The target is the ECF RNA polymerase sigma factor SigW from Blautia.

Target sequence: MSEKKILKNIRSGQQESVEILIKKYYRDIYTYCFCRVEDRQAAQDLTQEVFLRFLQNLDSYEHTGKLKNYLYVTAGNLIKDHYRKRKEDVWEDEKIQQTADKLSAGTENISDRLTLQEIIRGLPELERELILLRYYQNLHLSEIARIVSMPVSTVRYRLKQAEISIKNKWEE

Starting minibinder: GESLEERALEKLKEIRRELFMAEIEGGRFSVLEDMARRYGLPSPEEAARSYLRSLDAPDVEEVVELVAKLRAAQ

Computed backbone of the complex, before any changes:
């Protein structure tokens, strides 16, 4: 079912189409949120808020592109708000002291090497977002550029830097 | 009548419960262990109870018992 059809049905009062929209995009939005925050519960809460915020603004939403891209922008904004609130709740000195420390080196396969998800979570915020949009959501660079409000050349460069960082961490 | 937001919240809670069930049936309890530690709960089973109640799940105690059985079998 097309995005235009889903939206038309919701606006006409067909509430079942809300469930279709959520089922269609939930896992994509959750994966994006989870890879950007450290905590699965926070990621689930943010995902829920993305859909509720979209429905609250449904009357003012103009469908001019992919709905999924709008949901990613909404998620990005809510993630920024999430980090702003965490900074207010945790002083900067505590955040520095909580920088990712070595887990016990561990003898298990996973403990001896960082998992890919942990490596991605360790990237700078922009690079992490670019990797998620490119490789987990399979967006083209031009779509990513619009979502993050950057030139395509900048997106390409920063994405390459992120890939290099991931490769280096994976090989450690 | 239900609002769009109320219908959405019901569906979101249902999806969150489905994901939780897939995790525990797949033998993955790390989320519950992390929740218990973070919130000072006495066990992963108590974390499951708290989480499922927050989702208005109809089968909280049945699922909590399942969590206990699956963890014991590991």
């Amino acid at each position: 079912m097309s995005e235009k059809k889903i939206l038309k049905n919701i606006r006409s009062g067909q509430q079942e189409s809300v469930e279709i929209l959520i089922k269609k995009y939930y896992r994509d939005i959750y994966t994006y949120c989870f890879c950007r925050v450290e905590d699965r519960q926070a990621a689930q809460d943010l995902t829920q808020e993305v859909f509720l915020r979209f429905l609250q603004n449904l009357d003012s939403y103009e469908h001019t592109g992919k709905l999924k891209n709008y949901l990613y922008v909404t998620a990005g904004n809510l993630i920024k708000d999430h980090y702003r609130k965490r900074k207010e709740d945790v002083w900067e000195d505590e955040k520095i002291q909580q920088t990712a420390d070595k887990l016990s080196a561990g003898t298990e396969n996973i403990s001896d090497r960082l998992t890919l998800q942990e490596i991605i979570r360790g990237l700078p915020e922009l690079e992490r977002e670019l990797i998620l949009l490119r490789y987990y959501q399979n967006l083209h660079l031009s779509e990513i550029a619009r979502i993050v409000s950057m030139p395509v050349s900048t997106v390409r460069y920063r994405l390459k830097q992120a890939e290099i960082s991931i490769k280096n961490k994976w090989e450690e | 009548g239900e609002s769009l937001e109320e219908r959405a919240l019901e569906k979101l809670k249902e999806i969150r419960r489905e994901l939780f069930m897939a995790e525990i049936e797949g033998g993955r309890f790390s989320v519950l262990e992390d929740m218990a530690r973070r919130y000072g709960l006495p066990s992963p089973e108590e974390a499951a109870r708290s989480y499922l109640r927050s989702l208005d799940a109809p089968d909280v105690e049945e699922v909590v018992e399942l969590v206990a059985k699956l963890r014991a079998a590991q």

All structures and binding changes are computed, not measured, and reflect how a structure prediction model rates each variant's interface.

The first trial puts Glu10Arg into the binder's first helix, and the modelled interface improves. The glutamate has no steady partner, whereas arginine forms a salt bridge with target Glu19. Offering a positive charge to this acidic residue probably explains the gain. Arg10 joins the running best.

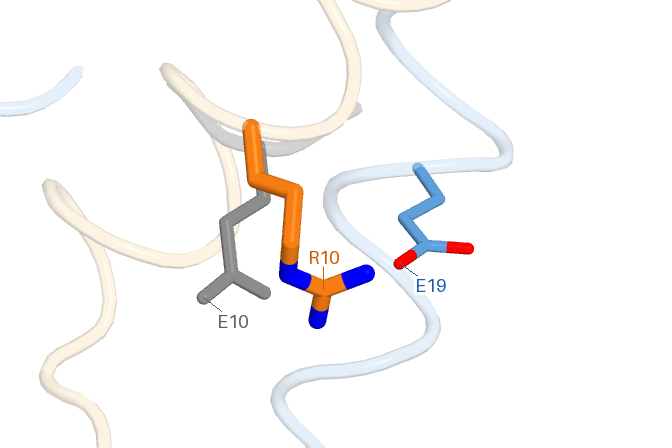
Glu10Arg beside target Glu19, with the old side chain gray, the new one orange and target residues blue. In every panel, a dashed line is a polar contact in that particular model; the discussion ignores those that don't recur across predictions.

Next come Leu4Ile, Arg10Val and Leu12Ser, all in helix 1. Predicted affinity decreases sharply, and the model cannot place the binder reliably. Valine cannot keep the new salt bridge, and serine is a small, polar substitute for a leucine nestled against target Ile22, Tyr26, Gln48, Phe51 and Leu52. Both losses plausibly matter, though none of the three mutations is tested alone.

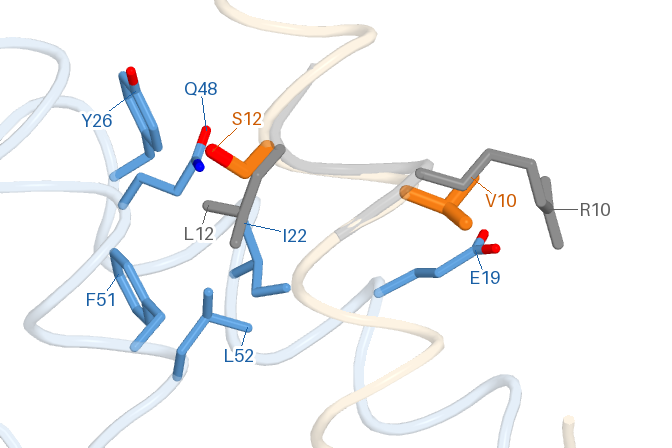
Leu12Ser and Arg10Val, laid onto the earlier pose, with target Glu19, Ile22, Tyr26 and Phe51.

With Ser30Asn, in helix 2, predicted affinity is essentially unchanged. Neither polar side chain touches the target consistently, and the running best keeps its serine.

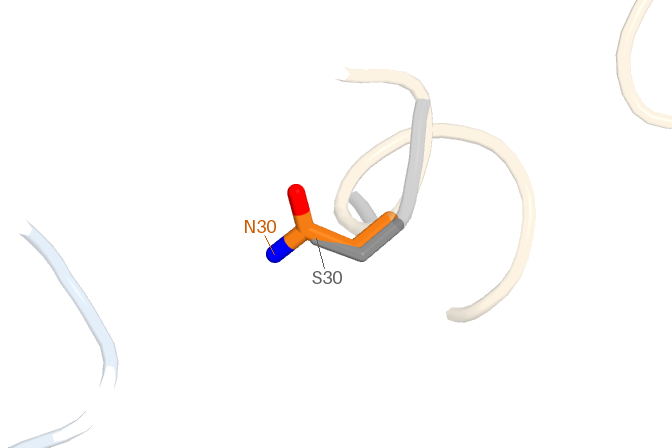
Ser30Asn, with the old binder laid onto the new pose.

Leu9Ile makes the design less likely to bind, by the model. This helix 1 side chain shifts from target Gln48 to Leu52, while binder Leu12 loses its own contact with Leu52. Isoleucine branches closer to the backbone and may disturb its neighbour's fit. Leu9 stays.

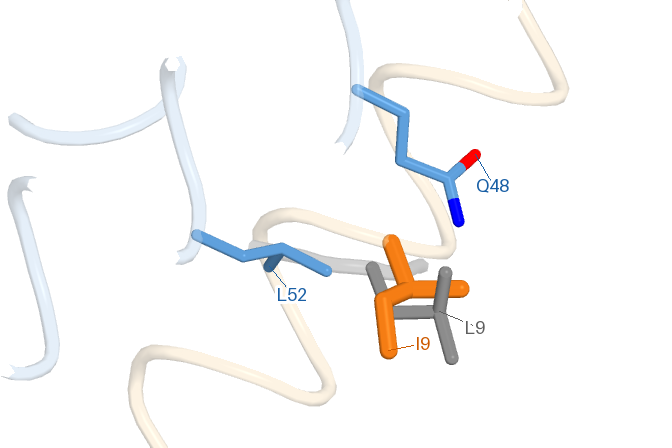
Leu9Ile with target Gln48 and Leu52.

Now take Asp34Val, in helix 2: the modelled interface deteriorates. Aspartate has no lasting target contact, while valine rests against target Ala100. That added contact does not explain the decline, and we keep Asp34.

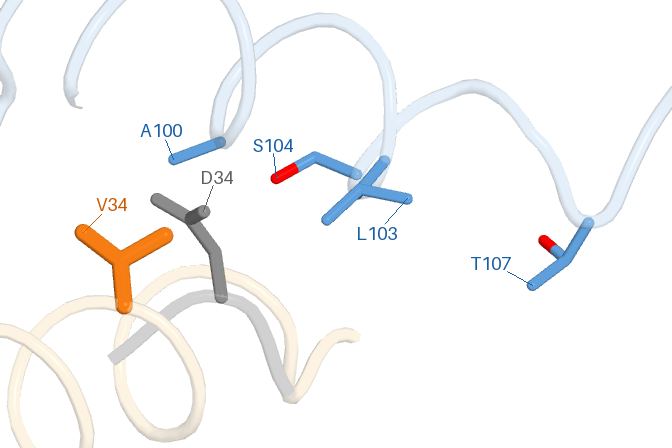
Asp34Val with target Ala100, Leu103, Ser104 and Thr107.

Combining Leu4Glu, Leu19Ile and Glu23Ser along helix 1 decreases predicted affinity greatly, leaving no convincing pose. In the running best, Leu4 lies against target Ile10, Gln15 and Val18, a largely hydrophobic patch that should suit a charge poorly. Serine also gives up Glu23's salt bridge to target Arg40, and isoleucine reshapes a side chain facing target Tyr26. Any of these could contribute.

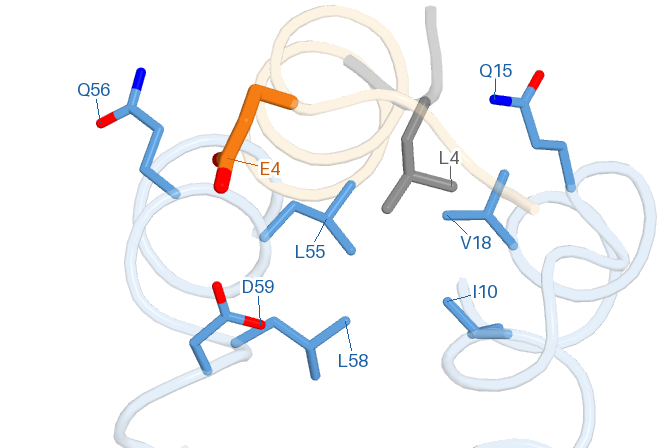
Leu4Glu, laid onto the earlier pose, with target Ile10, Gln15, Val18 and Leu55.

Under Leu12Ala, Arg16Ala and Arg28Leu, the modelled interface deteriorates severely, and the binder's placement is uncertain. Loop residue Arg28 has no steady target contact to lose, so the alanines in helix 1 are likelier causes. One trims away Leu12's hydrophobic bulk. The other removes Arg16's packing against target Gln44, salt bridge to Asp45 and hydrogen bond to Gln48.

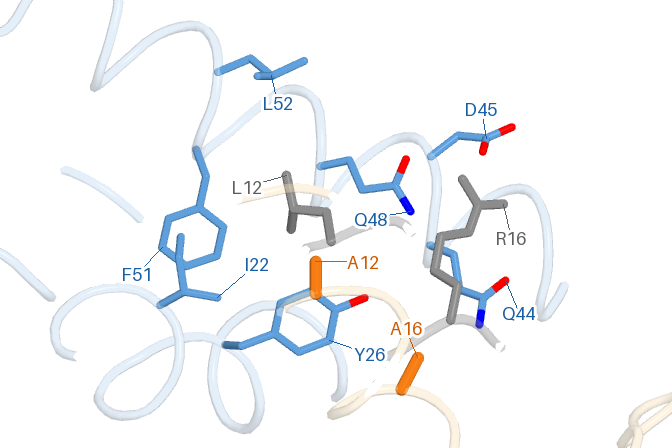
Leu12Ala and Arg16Ala with target Ile22, Tyr26, Gln44, Asp45, Gln48 and Phe51.

The next trial is Lys11Asn, and predicted affinity decreases. The lysine stretches from helix 1 across target Glu19, Ile22 and Lys23. Asparagine removes the like charge near Lys23 but reaches only Glu19, and binder Glu2 and Arg7 lose contacts too. The lost packing apparently outweighs any relief from repulsion, so the running best still carries only Glu10Arg.

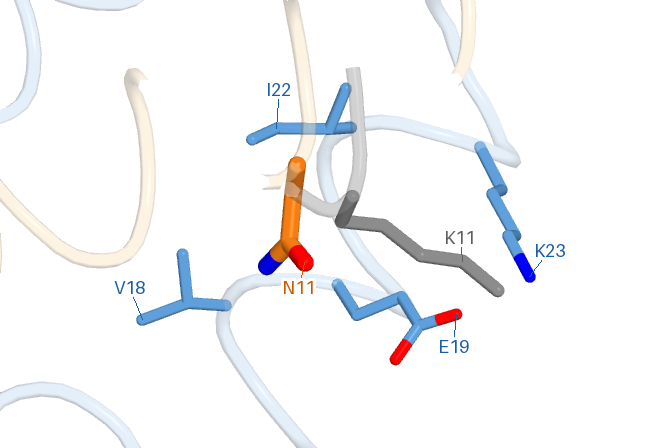
Lys11Asn with target Val18, Glu19, Ile22 and Lys23.

With Ala8Val, Arg16Tyr and Arg37Leu, the design is far less likely to bind, by the model, and has no dependable pose. Ala8, in helix 1, sits just within reach of target Val18, Ile22, Leu52 and Leu55, where valine may be too bulky. Tyrosine at 16 cannot keep the salt bridge to target Asp45, and its rigid ring may be hard to accommodate. Arg37, in helix 2, has no regular partner on the target. The individual effects remain unresolved.

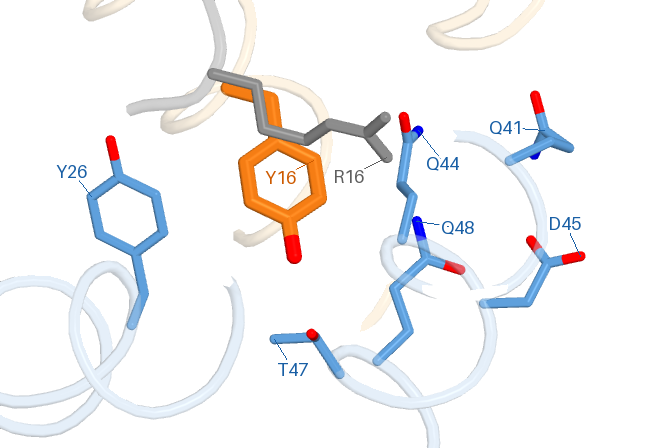
Arg16Tyr with target Tyr26, Gln44, Asp45 and Gln48.

Glu5Asn, Lys11Ile and Val31Tyr together make the design more likely to bind, by the model. Ile11 meets target Val18, Glu19 and Ile22, supplying hydrophobic surface without a positive charge beside target Lys23. From helix 2, Tyr31 keeps valine's contact with target Arg40 and adds a hydrogen bond to Gln41. Binder position 5, in helix 1, only grazes the target before and after. We cannot divide the credit, and all three mutations carry forward.

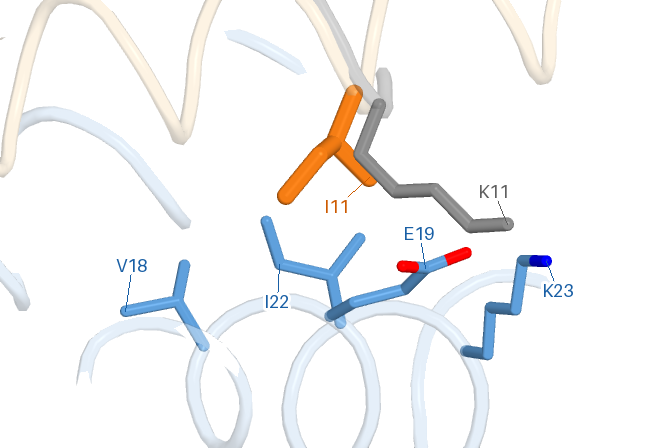
Lys11Ile with target Val18, Glu19, Ile22 and Lys23.

Next we have Ile11Lys, Arg16Gly and Tyr31Val. Predicted affinity decreases steeply, and the model no longer settles on a placement. Lysine brings back the charge that sat near target Lys23, valine cannot hydrogen bond to target Gln41, and glycine removes the side chain that engages target Gln44, Asp45 and Gln48. This trial alone cannot say which loss matters, and the running best is unchanged.

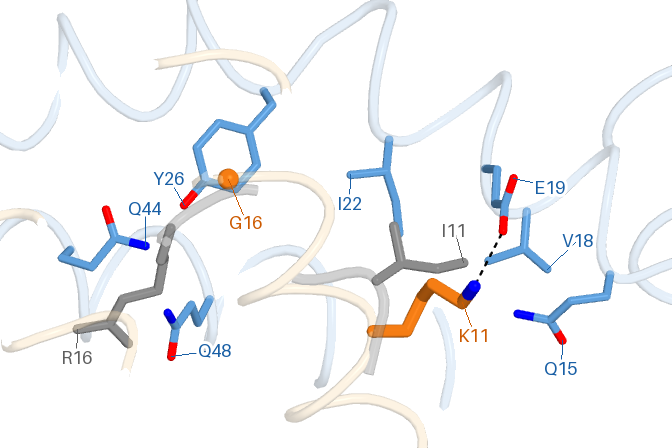
Ile11Lys and Arg16Gly with target Val18, Glu19, Ile22, Gln44 and Gln48.

With Glu23Pro, the modelled interface deteriorates drastically, and no reliable pose remains. The salt bridge to target Arg40 goes, and proline, lacking a backbone amide hydrogen, may also distort helix 1. Either effect could be responsible, and Glu23 stays.

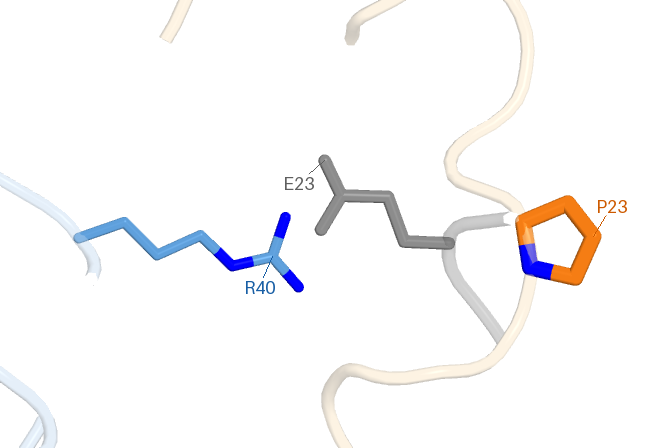
Glu23Pro with target Arg40.

Glu2Ser, Ile15Gly and Met35Leu bring a large decrease in predicted affinity, with the binder's position in doubt. Glu2, in a loop, and Met35, in helix 2, merely brush the target, whereas Ile15 lies against target Lys23 and Tyr26. Glycine erases that packing and may loosen helix 1, making it the likeliest cause, though it is not isolated.

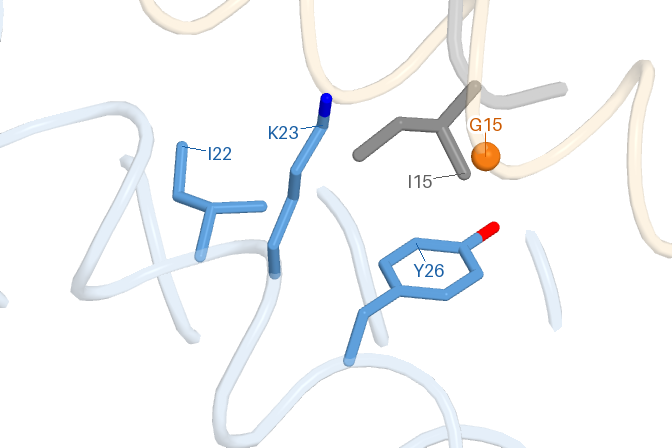
Ile15Gly with target Ile22, Lys23 and Tyr26.

Now consider Asn5Glu, Ile15Leu and Arg16Ala: the modelled interface deteriorates. Glu5 gains a hydrogen bond to target Gln56, and Leu15 keeps isoleucine's partners. Alanine, however, gives up arginine's bonds to target Asp45 and Gln48 and only skims Tyr26 and Gln44. Several contacts shift elsewhere too, so the cause is unclear. None of these mutations is kept.

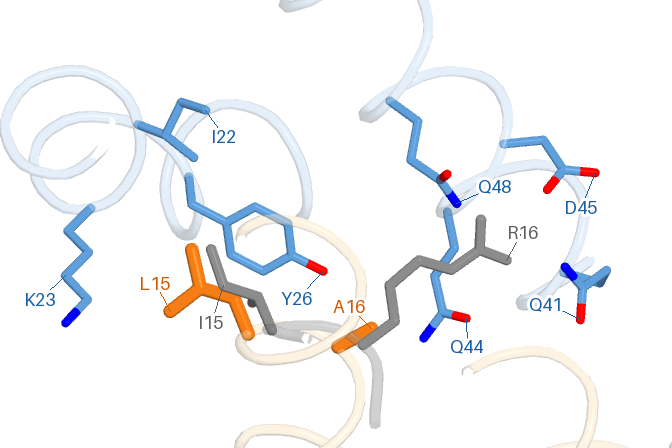
Arg16Ala and Ile15Leu with target Lys23, Tyr26, Gln44, Asp45 and Gln48.

With Asn5Glu, Arg16Gly and Tyr31Val, predicted affinity increases. Glu5 rests against target Leu52 and Gln56, and Val31 against target Phe34 and Arg40. Arginine's bonds disappear, but the backbone of binder Leu12 now hydrogen bonds to target Gln44, perhaps because glycine leaves room for a closer approach. The earlier variant with Gly16 and Val31 differs only in having Asn5 and Lys11, so this arrangement seems to depend on Glu5, Ile11 or both. All three mutations enter the running best.

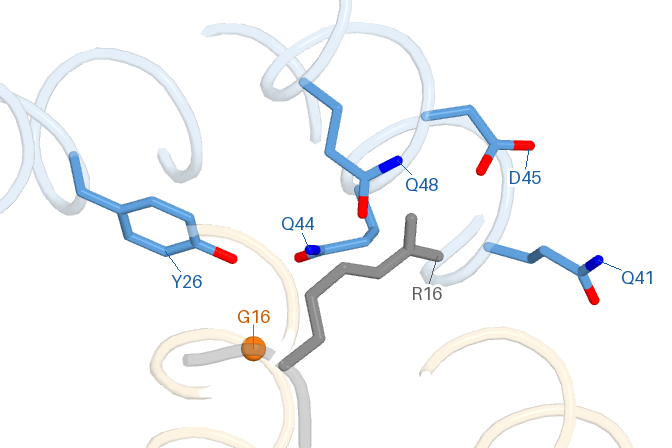
Arg16Gly with target Tyr26, Gln44, Asp45 and Gln48.

Leu4Ile, Lys13Met and Val31Leu leave the design much less likely to bind, by the model. Isoleucine at 4 still touches target Gln15 and Leu55 but loses Ile10 and Val18, and binder Arg7 also parts from Val18. Position 13, in helix 1, remains marginal, and Leu31 keeps valine's partners. The contacts point to a poorer fit at position 4, without proving it.

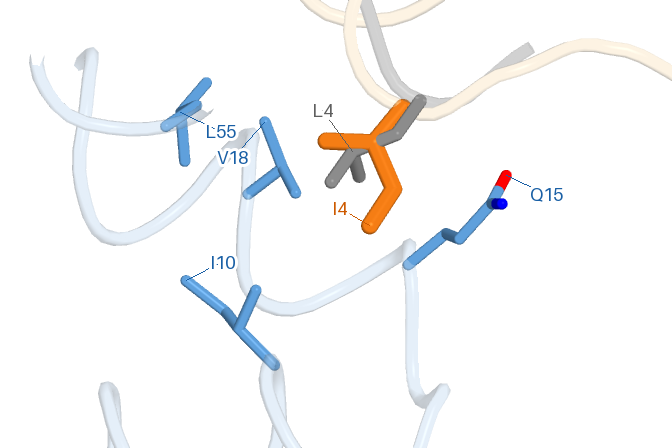
Leu4Ile with target Ile10, Gln15, Val18 and Leu55.

The best design overall therefore comes from the trial of Asn5Glu, Arg16Gly and Tyr31Val. With positions 5 and 31 back at their original residues, it differs from the start by Glu10Arg, Lys11Ile and Arg16Gly. Its modelled interface is greatly improved over the start and is predicted with confidence.

Final sequence: GESLEERALRILKEIGRELFMAEIEGGRFSVLEDMARRYGLPSPEEAARSYLRSLDAPDVEEVVELVAKLRAAQ

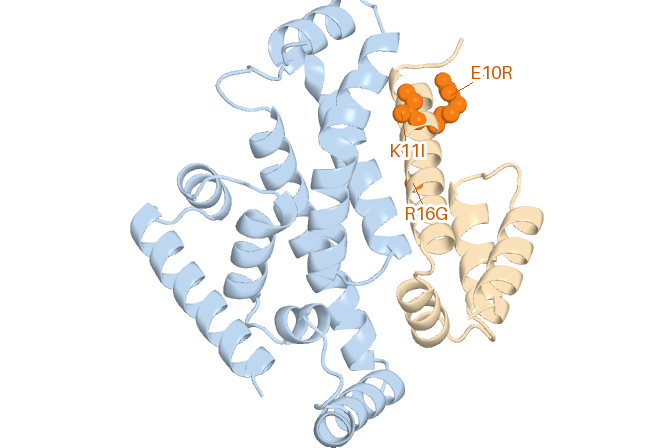
The final complex, with the target pale blue, the binder pale orange and side chains that differ from the start as orange spheres.

So what does this target want? The predictions favor a hydrophobic face along binder helix 1. That means leucine at 4 against target Ile10, Val18 and Leu55, leucine at 12 against target Ile22, Tyr26 and Phe51, and binder Ile15 and Leu19 along target Tyr26. Leucine is preferred to isoleucine at 9, and position 11 appears best served by an uncharged side chain that reaches target Ile22. Glycine at 16 is favored in the company of binder Glu5 and Ile11, but is not a safe substitution in every setting.

Around that face, the predictions favor complementary charges: binder Glu23 with target Arg40, and binder Arg38 with target Asp39. Arginine is preferred to glutamate at 10, although its bridge to target Glu19 is not a steady feature of the final model. Binder Val31, Met35 and Tyr51 add packing around target Arg40 from the other helices.

The predictions argue against proline at 23, asparagine at 11 and valine at 34. More tentatively, since these mutations come in combinations, they also disfavor shrinking 12 or 15, adding bulk at 8, placing an aromatic ring at 16, and putting a charged or beta-branched side chain at 4.